How do you grip a surface that is crowded with charge of both signs? The target here is a GreA/GreB C-terminal domain-containing protein from Bacteroidota, annotated as a transcription elongation factor, and the binder is an antibody Fv, made of a VH and a VL domain. Every structure and every verdict on binding here is a prediction drawn from a modelled interface, not a measurement.

The target reads: MIQAAEQEIVLTTGIYDLIKDHVRRKKVTVEEEEVLKNQLKKAKQVTRKNLPLDVVTIDTKVTVKNKTTNQEEIYTLVAPDRAKRRNNTESILSTIGLALVGCKIGDVIHWNFNTEQKELEIVNVERLV

The starting antibody, VH and then VL, reads: VH: QVQLQESGAEVMKPGASVKISCKATGYDEDYIMLEWMKQRPGGGLEYIGEIFIGYRRTYYNEKFKGKATFTADTSSNTAYMQLSSLTSEDSAVYYCARLGFSSSYWGQGTTLTVSS VL: DIELTQSPATLSVTPGDSVSLSCRASQSVKDELHWYQQKSHEPPRLLIKYSTTLLSGIPSRFSGSGSGTDFTLSINSVETEDFGMYFCGQDLMLTITFGGGTKLEIK

The predicted pose of the binder on its target:
């Protein structure tokens, strides 16, 4: 089962619009659509300058602890058109991007990645810009 | 504060084209979804379509394909709607809006009058 | 396209009356139905999102209910500032649609 973070996610208005558009255009699974729509309903929308520094957004380097493997994983989340495998970057609209966006340090989420469900805790968020 | 500023009222002859602008100010975002609506006198709202500034995406209500064309200037956060081959049926108030759900923002409306 | 049918077209009331406005969708919109108020010479403003959630600053006399195809906006004890047009709108589908509106007017 996909379970978003228990607390209200925080999104900039631009990222809110980007995710909502992606979901409305049916670019996610049916299960993801249900969870993401509920997150969007509850999301706190702020301007970029008012976004807390510990919240995952576009142009952040995010360290998560995979609680199934006990290993840390690092994701650099970028705009959809700037994601490149060669640069080790992920689109904010990728499965991992959607799972983490709007969450903060300390949040725990459960999400499906292809056929594997992961339990991820956000350990660190570093803004790149 | 977030504001949407539309261009001023237009009076046009049948067969002409008009371009209406919508400038978003108070945003510090790279991505801005703006929707366009039509409202005839005493009537309801019709959705024309939307433009996603910064993501380079448009979507048109089928009823308005060929009538409306959206463009944008990303550097100024300004969206444009061109209405072509004007008829009296195009006389209306046109709104741009951002229909986000923490609050929605609407321009003040652009009145278009098409008369001979 | 999803059609939204609002009824009644006009509702004439005295301040203090309680009223209910109906919006019916041609197919399920789940809870993605939103209510807007439009006063004369003004653009619409959002009152209620997702059928039931009041926006900040909207008086508690406003409430919304329903899901799927049948939705209701209720105003408990109408005040003079409440007169105007009310629209429902859905954004479940890419083509957004609005109802034809209900005019709330003083009797």
């Amino acid at each position: 089962m996909i379970q978003a973070a228990e607390q209200e996610i925080v999104l900039t208005t631009g990222i809110y619009d980007l995710i909502k558009d992606h979901v409305r255009r049916k670019k996610v699974t049916v299960e993801e659509e249900e969870v993401l729509k509920n997150q969007l309903k509850k999301a706190k929308q702020v301007t970029r300058k008012n976004l807390p520094l510990d919240v995952v957004t576009i142009d952040t380097k995010v360290t998560v602890k995979n609680k199934t493997t006990n290993q840390e994983e690092i994701y650099t989340l970028v705009a959809p058109d700037r994601a490149k495998r060669r640069n080790n970057t992920e689109s904010i609209l990728s499965t991992i991007g959607l799972a983490l966006v709007g969450c903060k340090i300390g949040d725990v989420i459960h999400w499906n990645f292809n056929t594997e469900q992961k339990e991820l805790e956000i350990v660190n968020v570093e803004r790149l810009v | 504060q977030v504001q949407l500023q539309e261009s001023g009222a237009e009076v046009m002859k049948p067969g002409a084209s008009v371009k209406i602008s919508c400038k978003a100010t108070g945003y510090d975002e790279d991505y801005i979804m703006l929707e366009w609506m039509k409202q005839r006198p005493g009537g309801g709202l019709e959705y024309i379509g939307e433009i996603f500034i910064g993501y380079r995406r448009t979507y048109y209500n089928e009823k308005f394909k060929g009538k409306a064309t959206f463009t944008a200037d990303t550097s100024s956060n300004t969206a444009y709607m061109q209405l072509s081959s004007l008829t009296s049926e195009d006389s209306a108030v046109y709104y741009c809006a951002r229909l986000g759900f923490s609050s929605s923002y609407w321009g003040q409306g652009t009145t278009l009058t098409v008369s001979s | 396209d999803i059609e939204l049918t609002q009824s009644p077209a006009t509702l004439s009331v005295t301040p203090g009356d309680s009223v209910s406005l109906s919006c019916r969708a041609s197919q399920s919109v789940k809870d993605e139905l939103h209510w807007y108020q439009q006063k004369s010479h003004e653009p619409p403003r959002l009152l209620i999102k997702y059928s039931t959630t009041l926006l900040s600053g909207i008086p508690s006399r406003f409430s919304g209910s329903g899901s799927g195809t049948d939705f209701t906006l209720s105003i408990n004890s109408v005040e003079t500032e409440d007169f105007g047009m009310y629209f429902c709108g859905q954004d479940l589908m890419l083509t957004i649609t609005f109802g034809g509106g209900t005019k709330l007017e003083i009797k």

Residues are counted straight along each chain, so these are not the usual antibody numbering schemes. Look first at the target. The site centres on a helix that carries D17 and D21 among K20, R24 and R25, with L18 offering a greasy patch between them. K37 and K41 add positive charge from another helix, and R48 and Q45 sit close by. A binder must therefore match acids to bases, bases to acids, and still find somewhere to bury nonpolar surface. The starting antibody is our first running best, and each mutation is judged against whatever holds that place.

Let us begin in CDR-H3, where VH F101 packs its ring on the target's K20. Before anyone orders VH F101->L, should we expect it to hurt binding? No, it is essentially neutral by prediction, and the running best stays as it is. L101 makes only slight contact with K20 and Y16, and VH D28 nearby loses a backbone H-bond to R48. Presumably the ring's packing on K20 contributes little that this design cannot spare.

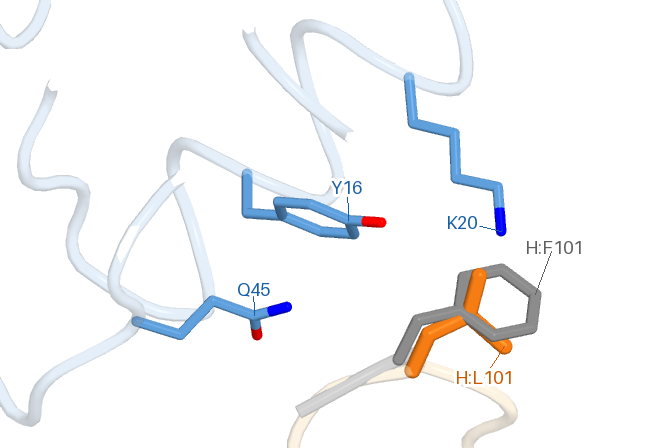
Close-up of VH F101->L with target residues Y16, K20 and Q45; the old side chain is gray, the new one orange and the target's residues blue. Only one of the repeated predictions is pictured each time, with dashes for its possible hydrogen bonds; some don't hold up in repeat predictions, and the text doesn't count them.

Stay in CDR-H3 and consider VH R98. Its side chain forms a salt bridge with D17, an H-bond with Q45 and another with the backbone of T13. Does VH R98->Y favour or disfavour binding? It disfavours it, and the predicted loss is large, so the design is dropped. Y98 still packs on T13 and D17 and H-bonds to D17, but the salt bridge and the Q45 H-bond are gone. The likely reason is charge: tyrosine is neutral, and cannot answer the acid at D17 as arginine does.

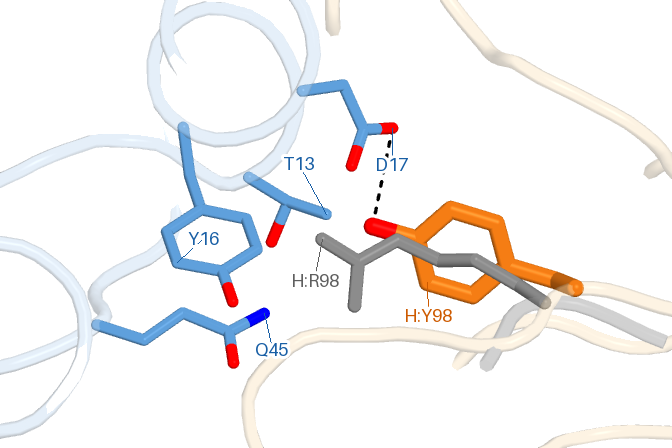
Close-up of VH R98->Y with target residues T13, Y16, D17 and Q45.

Now cross to the light chain. VL I96 lies in CDR-L3 and has only a glancing contact with R24. Does VL I96->T make this a weaker binder? Yes, plainly weaker by prediction, and the running best is unchanged. T96 has the same slight contact with R24. Elsewhere, VH Y31 stops packing on G14 and VH M33 loses its backbone H-bond to D17. The contacts at position 96 itself do not explain the drop, so the cause stays open.

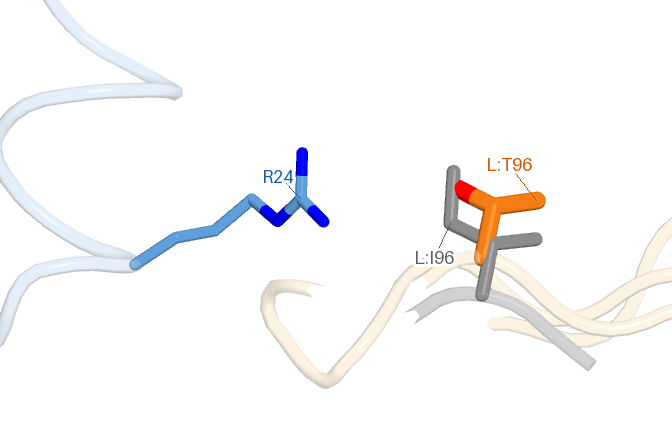
Close-up of VL I96->T with target residue R24.

What about CDR-L2, where VL Y50 lays its side chain against the target's K41? Is the VL Y50->I design likely to gain or lose affinity? It is expected to lose affinity, plainly though not drastically, and it is not carried forward. I50 still packs on K41, while VH S102 gives up its packing on Q45. A fair inference is that an aromatic ring suits a lysine's positive charge, and isoleucine has no ring to offer.

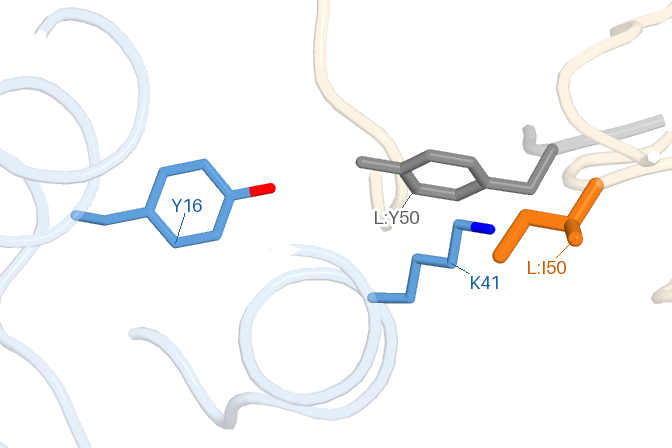
Close-up of VL Y50->I with target residues Y16 and K41.

Return to the heavy chain, to CDR-H2. VH Y55 packs on L18 and P80, two nonpolar target residues. Could VH Y55->I give the binder a tighter hold? No; the predicted hold stays similar, and the running best keeps its place. I55 keeps the packing on L18 and loses P80, and VH D28 again drops its backbone H-bond to R48. Isoleucine is also nonpolar, which is probably enough for L18.

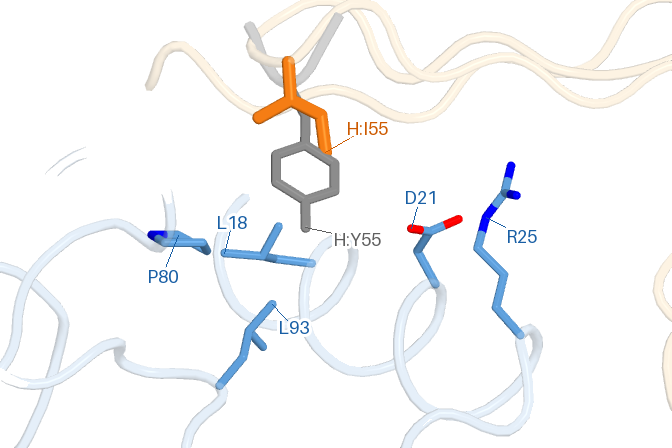
Close-up of VH Y55->I with target residues L18, D21, R25, P80 and L93.

A neighbour in the same loop, VH F52, packs on D17, L18 and D21. Swap in tyrosine, which is phenylalanine plus one hydroxyl: does VH F52->Y hurt binding? Yes, binding suffers badly in the prediction, and the design goes no further. This happens although Y52 gains a side-chain H-bond to the backbone of D17 and still packs on L18 and D21. VH D28 loses H-bonds to the backbone of R48, and VH E29 no longer packs on G14. Perhaps the added polar group is unwelcome beside L18; either way, one new H-bond does not guarantee a better binder.

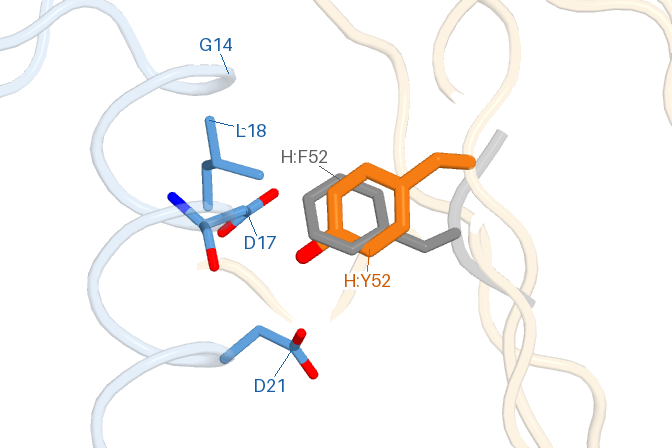
Close-up of VH F52->Y with target residues G14, D17, L18 and D21.

Consider next an acid in CDR-L3. VL D91 forms a salt bridge with K20, and its backbone H-bonds to R24. Does VL D91->E, one carbon longer with the same charge, favour or disfavour binding? It does neither, as far as the model can tell, so the running best stands. E91 keeps both the salt bridge and the backbone H-bond. Around it, VH L99 gains a backbone H-bond to K20 and VH S102 loses its packing on Q45. The retained negative charge probably matters more than the extra length.

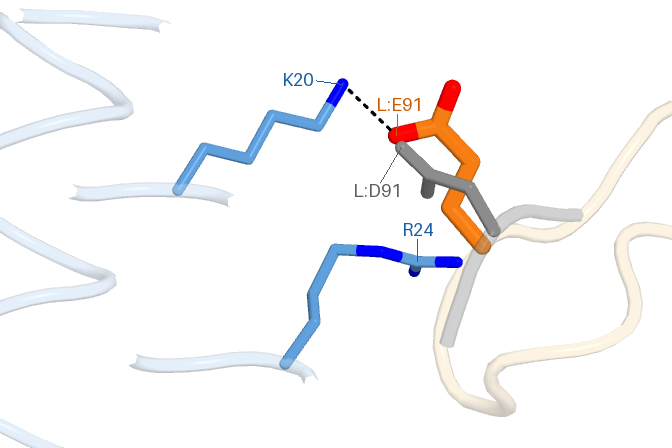
Close-up of VL D91->E with target residues K20 and R24.

Try the reverse swap in CDR-L1. VL E32 forms a salt bridge with K37 on the target. Is the binder weaker with VL E32->D? Not weaker, just equivalent by prediction, and nothing is carried forward. D32 makes the same salt bridge, and no other contact changes. Here too, keeping the acid seems to be what counts, and the shorter side chain still reaches the lysine.

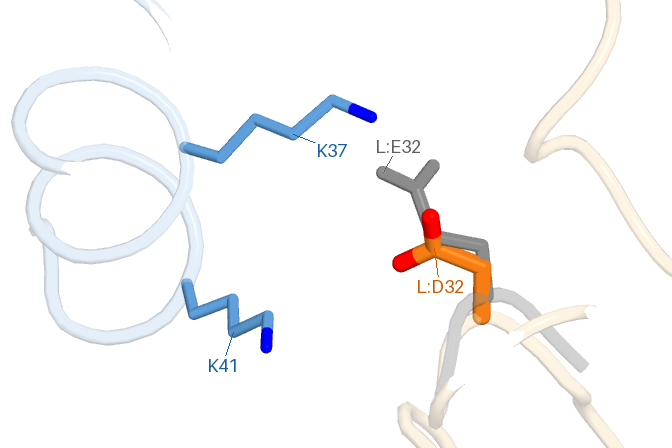
Close-up of VL E32->D with target residues K37 and K41.

Back in CDR-L3, VL L94 packs on R24 and also H-bonds to it through its backbone. Is VL L94->K likely to gain affinity or lose it? It is expected to lose affinity, clearly, and the running best remains. K94 leaves R24 altogether and packs on R25 instead. In the heavy chain, VH D28 loses contacts with R48 and VH Y31 its packing on G14. The simplest inference is that this spot misses leucine's nonpolar surface once a charged side chain replaces it.

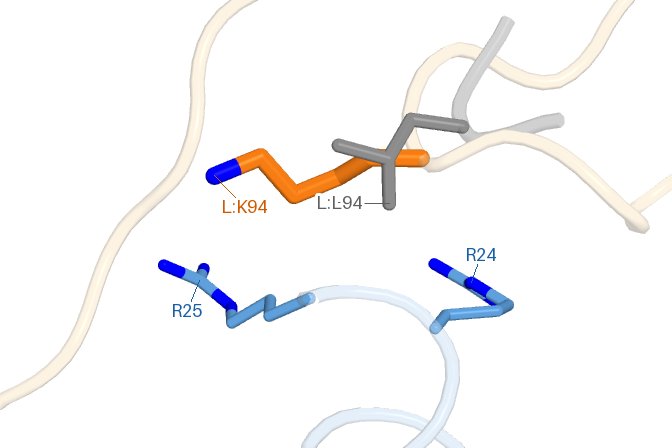
Close-up of VL L94->K with target residues R24 and R25.

Return to VL Y50 and its packing on K41, this time with a small polar replacement. Could VL Y50->N give a tighter hold on the target? No, a looser one is predicted, a plain loss, and the design is set aside. N50 still packs on K41, while VH E50 loses its salt bridge with R24 and VH S102 its packing on Q45. Asparagine, like isoleucine, lacks the aromatic ring, so the earlier inference about lysine and tyrosine still fits.

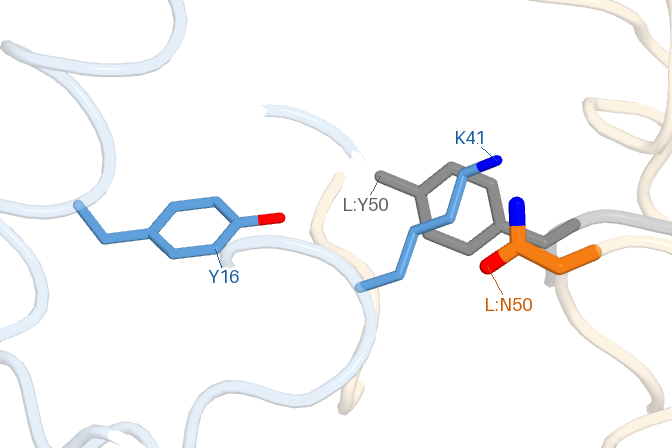
Close-up of VL Y50->N with target residues Y16 and K41.

Now CDR-H1, where VH D30 forms a salt bridge with R48. Proline can offer no charge at all. Does VH D30->P hurt binding? It comes out essentially neutral in the prediction, so the running best does not change. P30 has no lasting contact with the target, and the salt bridge is gone. Yet VH Y27, close by, now packs on T13 and G14 and H-bonds to D17, while VH D28 and VH E29 each lose a contact. Those gains may offset the lost salt bridge, which looks dispensable in this setting.

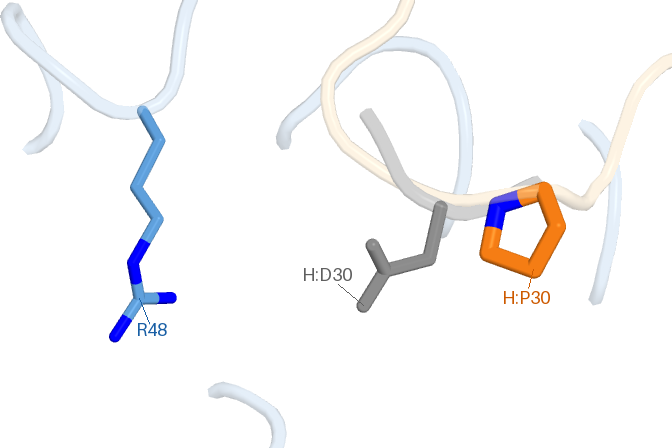
Close-up of VH D30->P with target residue R48.

One position earlier sits VH E29. Its side chain H-bonds to T12 and to the backbone of G14 and R48, and it packs on T12 and G14. Does the shorter acid, in VH E29->D, favour binding or disfavour it? It favours binding, a plain predicted gain, and this design becomes the running best. D29 keeps its H-bonds to T12 and the backbone of G14, and gives up the one to the backbone of R48. VH Y27 gains packing on T13 and H-bonds to T13 and to the backbone of G14, while VH E50 loses its salt bridge with R24. It may be that the smaller acid leaves room for Y27 to join in.

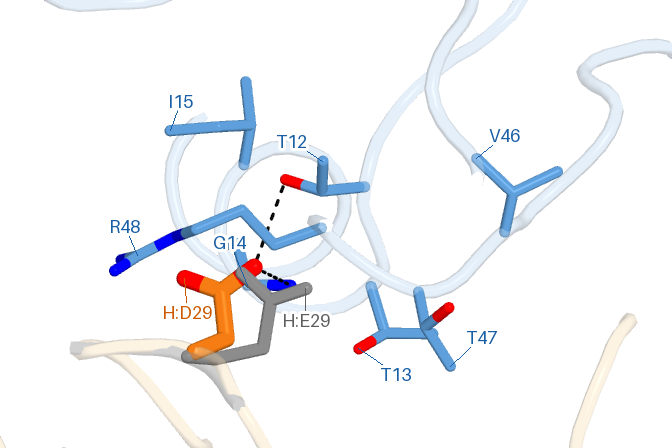
Close-up of VH E29->D with target residues T12, T13, G14, I15, V46, T47 and R48.

From here on, every mutation is added to the antibody carrying D29. VL I96, with its faint contact to R24, comes up again. I wonder whether VL I96->P makes a weaker binder. Yes, plainly weaker by prediction, and D29 alone remains the running best. P96 has no steady contact with the target. VL D91 loses its backbone H-bond to R24, and VH Y27 loses both of its H-bonds, even as VH E50 regains its salt bridge with R24. As with threonine, direct contacts at 96 are too few to account for the loss.

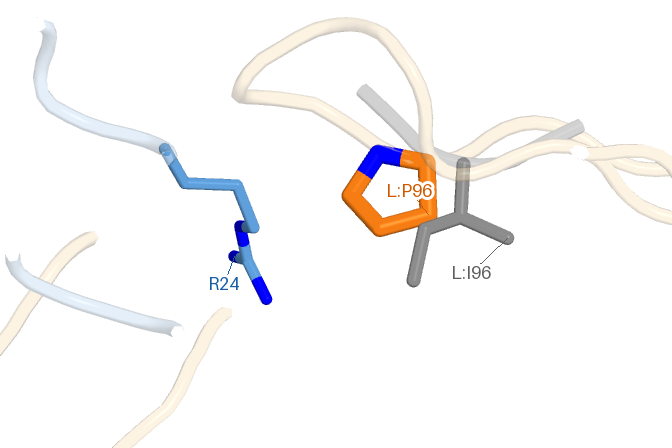
Close-up of VL I96->P with target residue R24.

If lysine is one way to charge VL L94, aspartate is the other, and it faces an arginine. L94 packs on R24 and H-bonds to it through its backbone. Is affinity likely to rise or fall with VL L94->D? It is likely to fall, a plain predicted loss, and the running best holds. D94 keeps the backbone H-bond to R24 but not the packing, and no salt bridge forms at this position. With either sign of charge doing worse, the inference that leucine's nonpolar surface matters here gains support.

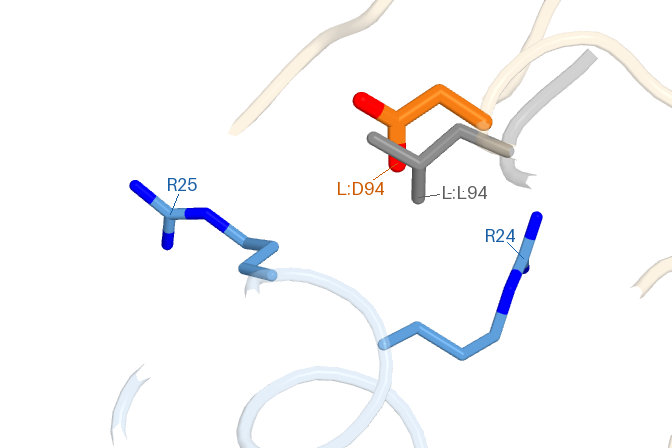
Close-up of VL L94->D with target residues R24 and R25.

In CDR-H2, VH R57 forms a salt bridge with D21 and packs on D21 and R25, although it also sits near R25's like charge. Could VH R57->D tighten the hold? No, a looser hold is predicted, by a plain margin, and the mutation is not kept. D57 now places a negative charge close to D21. Other residues pick up contacts, among them VH Y31 on I15 and VH S102 with Q45, but they do not make up the difference. Trading attraction to D21 for repulsion is the likely cause.

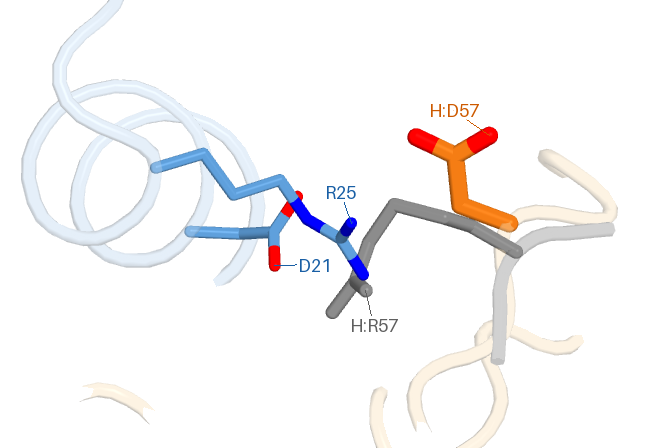
Close-up of VH R57->D with target residues D21 and R25.

Look again at CDR-H1. The side chain of VH D28 H-bonds to the backbone of R48 and K49, and it packs on T47 and R48. Does VH D28->L hurt binding? Yes, severely, according to the model, and the running best stays put. L28 only grazes R48, and the H-bonds vanish; VH D29 gains packing on T12. Leucine's side chain cannot form H-bonds and carries no charge to set against R48, which probably explains much of the loss.

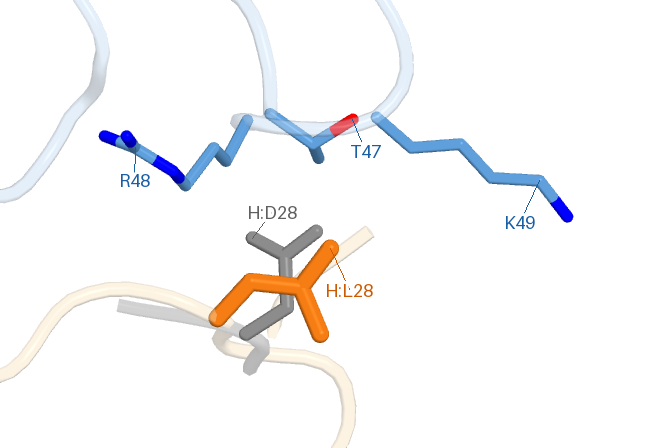
Close-up of VH D28->L with target residues T47, R48 and K49.

Finally, consider VH F52 once more, packed on D17, L18 and D21. Leucine is smaller and has no ring, but it is still nonpolar. Does VH F52->L favour or disfavour binding? It favours binding, with a plain predicted gain, and it replaces the running best. L52 keeps its packing on L18 and D21 and lets go of D17. VH Y31 now packs on I15 and VH Y55 on L93, though VH D28 loses its packing on T47 and R48 and its H-bond to the backbone of R48. A compact nonpolar side chain seems to suit the place beside L18, which also fits the poor showing of tyrosine.

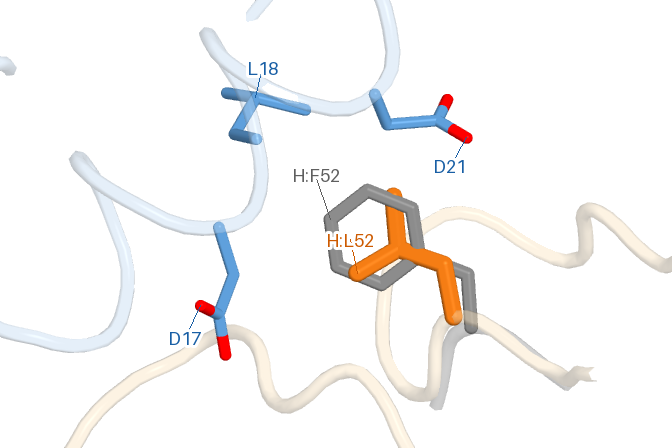
Close-up of VH F52->L with target residues D17, L18 and D21.

So the best design overall is the starting antibody with two mutations, VH E29->D and VH F52->L, and it is predicted to bind better than the start: VH: QVQLQESGAEVMKPGASVKISCKATGYDDDYIMLEWMKQRPGGGLEYIGEILIGYRRTYYNEKFKGKATFTADTSSNTAYMQLSSLTSEDSAVYYCARLGFSSSYWGQGTTLTVSS VL: DIELTQSPATLSVTPGDSVSLSCRASQSVKDELHWYQQKSHEPPRLLIKYSTTLLSGIPSRFSGSGSGTDFTLSINSVETEDFGMYFCGQDLMLTITFGGGTKLEIK

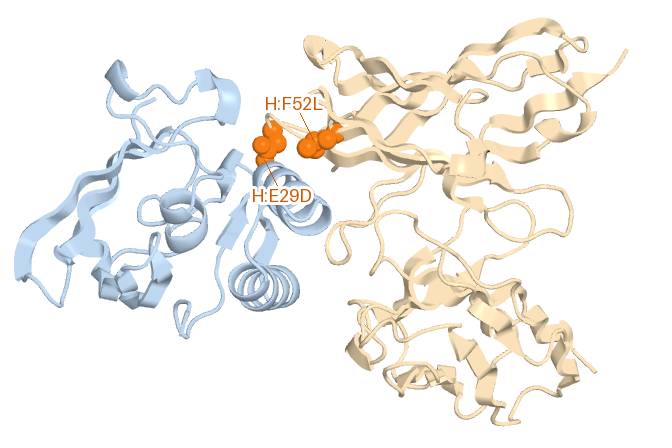
The whole final complex, with the target pale blue, the binder pale orange, and the side chains that differ from the start shown as orange spheres.

What, then, does this target want from a binder? The predictions favor answering its charges in kind. Opposite D17 and D21 they favor arginine, at VH 98 and VH 57; losing the first is modelled as very costly, and reversing the second as plainly harmful. Opposite K20 and K37 they favor an acid, at VL 91 and VL 32, where aspartate and glutamate appear interchangeable. Not every salt bridge is precious, however: the one from VH D30 to R48 can go without a predicted penalty.

Along CDR-H1, the shorter acid is favored at VH 29. At VH 28 aspartate is strongly preferred to leucine, with one caution: that test precedes the change at VH 52, after which D28 shows no lasting contact in the model, so its role in the final design is less certain.

Beside L18, the predictions favor a nonpolar side chain at VH 52, with leucine ahead of phenylalanine and tyrosine far behind. VH 55 is more forgiving, since tyrosine and isoleucine come out alike, and so is VH 101, where phenylalanine and leucine do. On the light chain, keep the aromatic tyrosine against K41 at VL 50, and the nonpolar leucine against R24 at VL 94, where a charge of either sign is predicted to hurt. Keep isoleucine at VL 96 too, although the contacts do not say why.

What is best avoided? An acid facing D21, a neutral residue in place of the arginine that meets D17, and the habit of counting contacts: tyrosine at VH 52 gains an H-bond and still fares far worse. Positions such as VH M33 and VH E50 are never varied here, so their contacts are suggestive, not tested.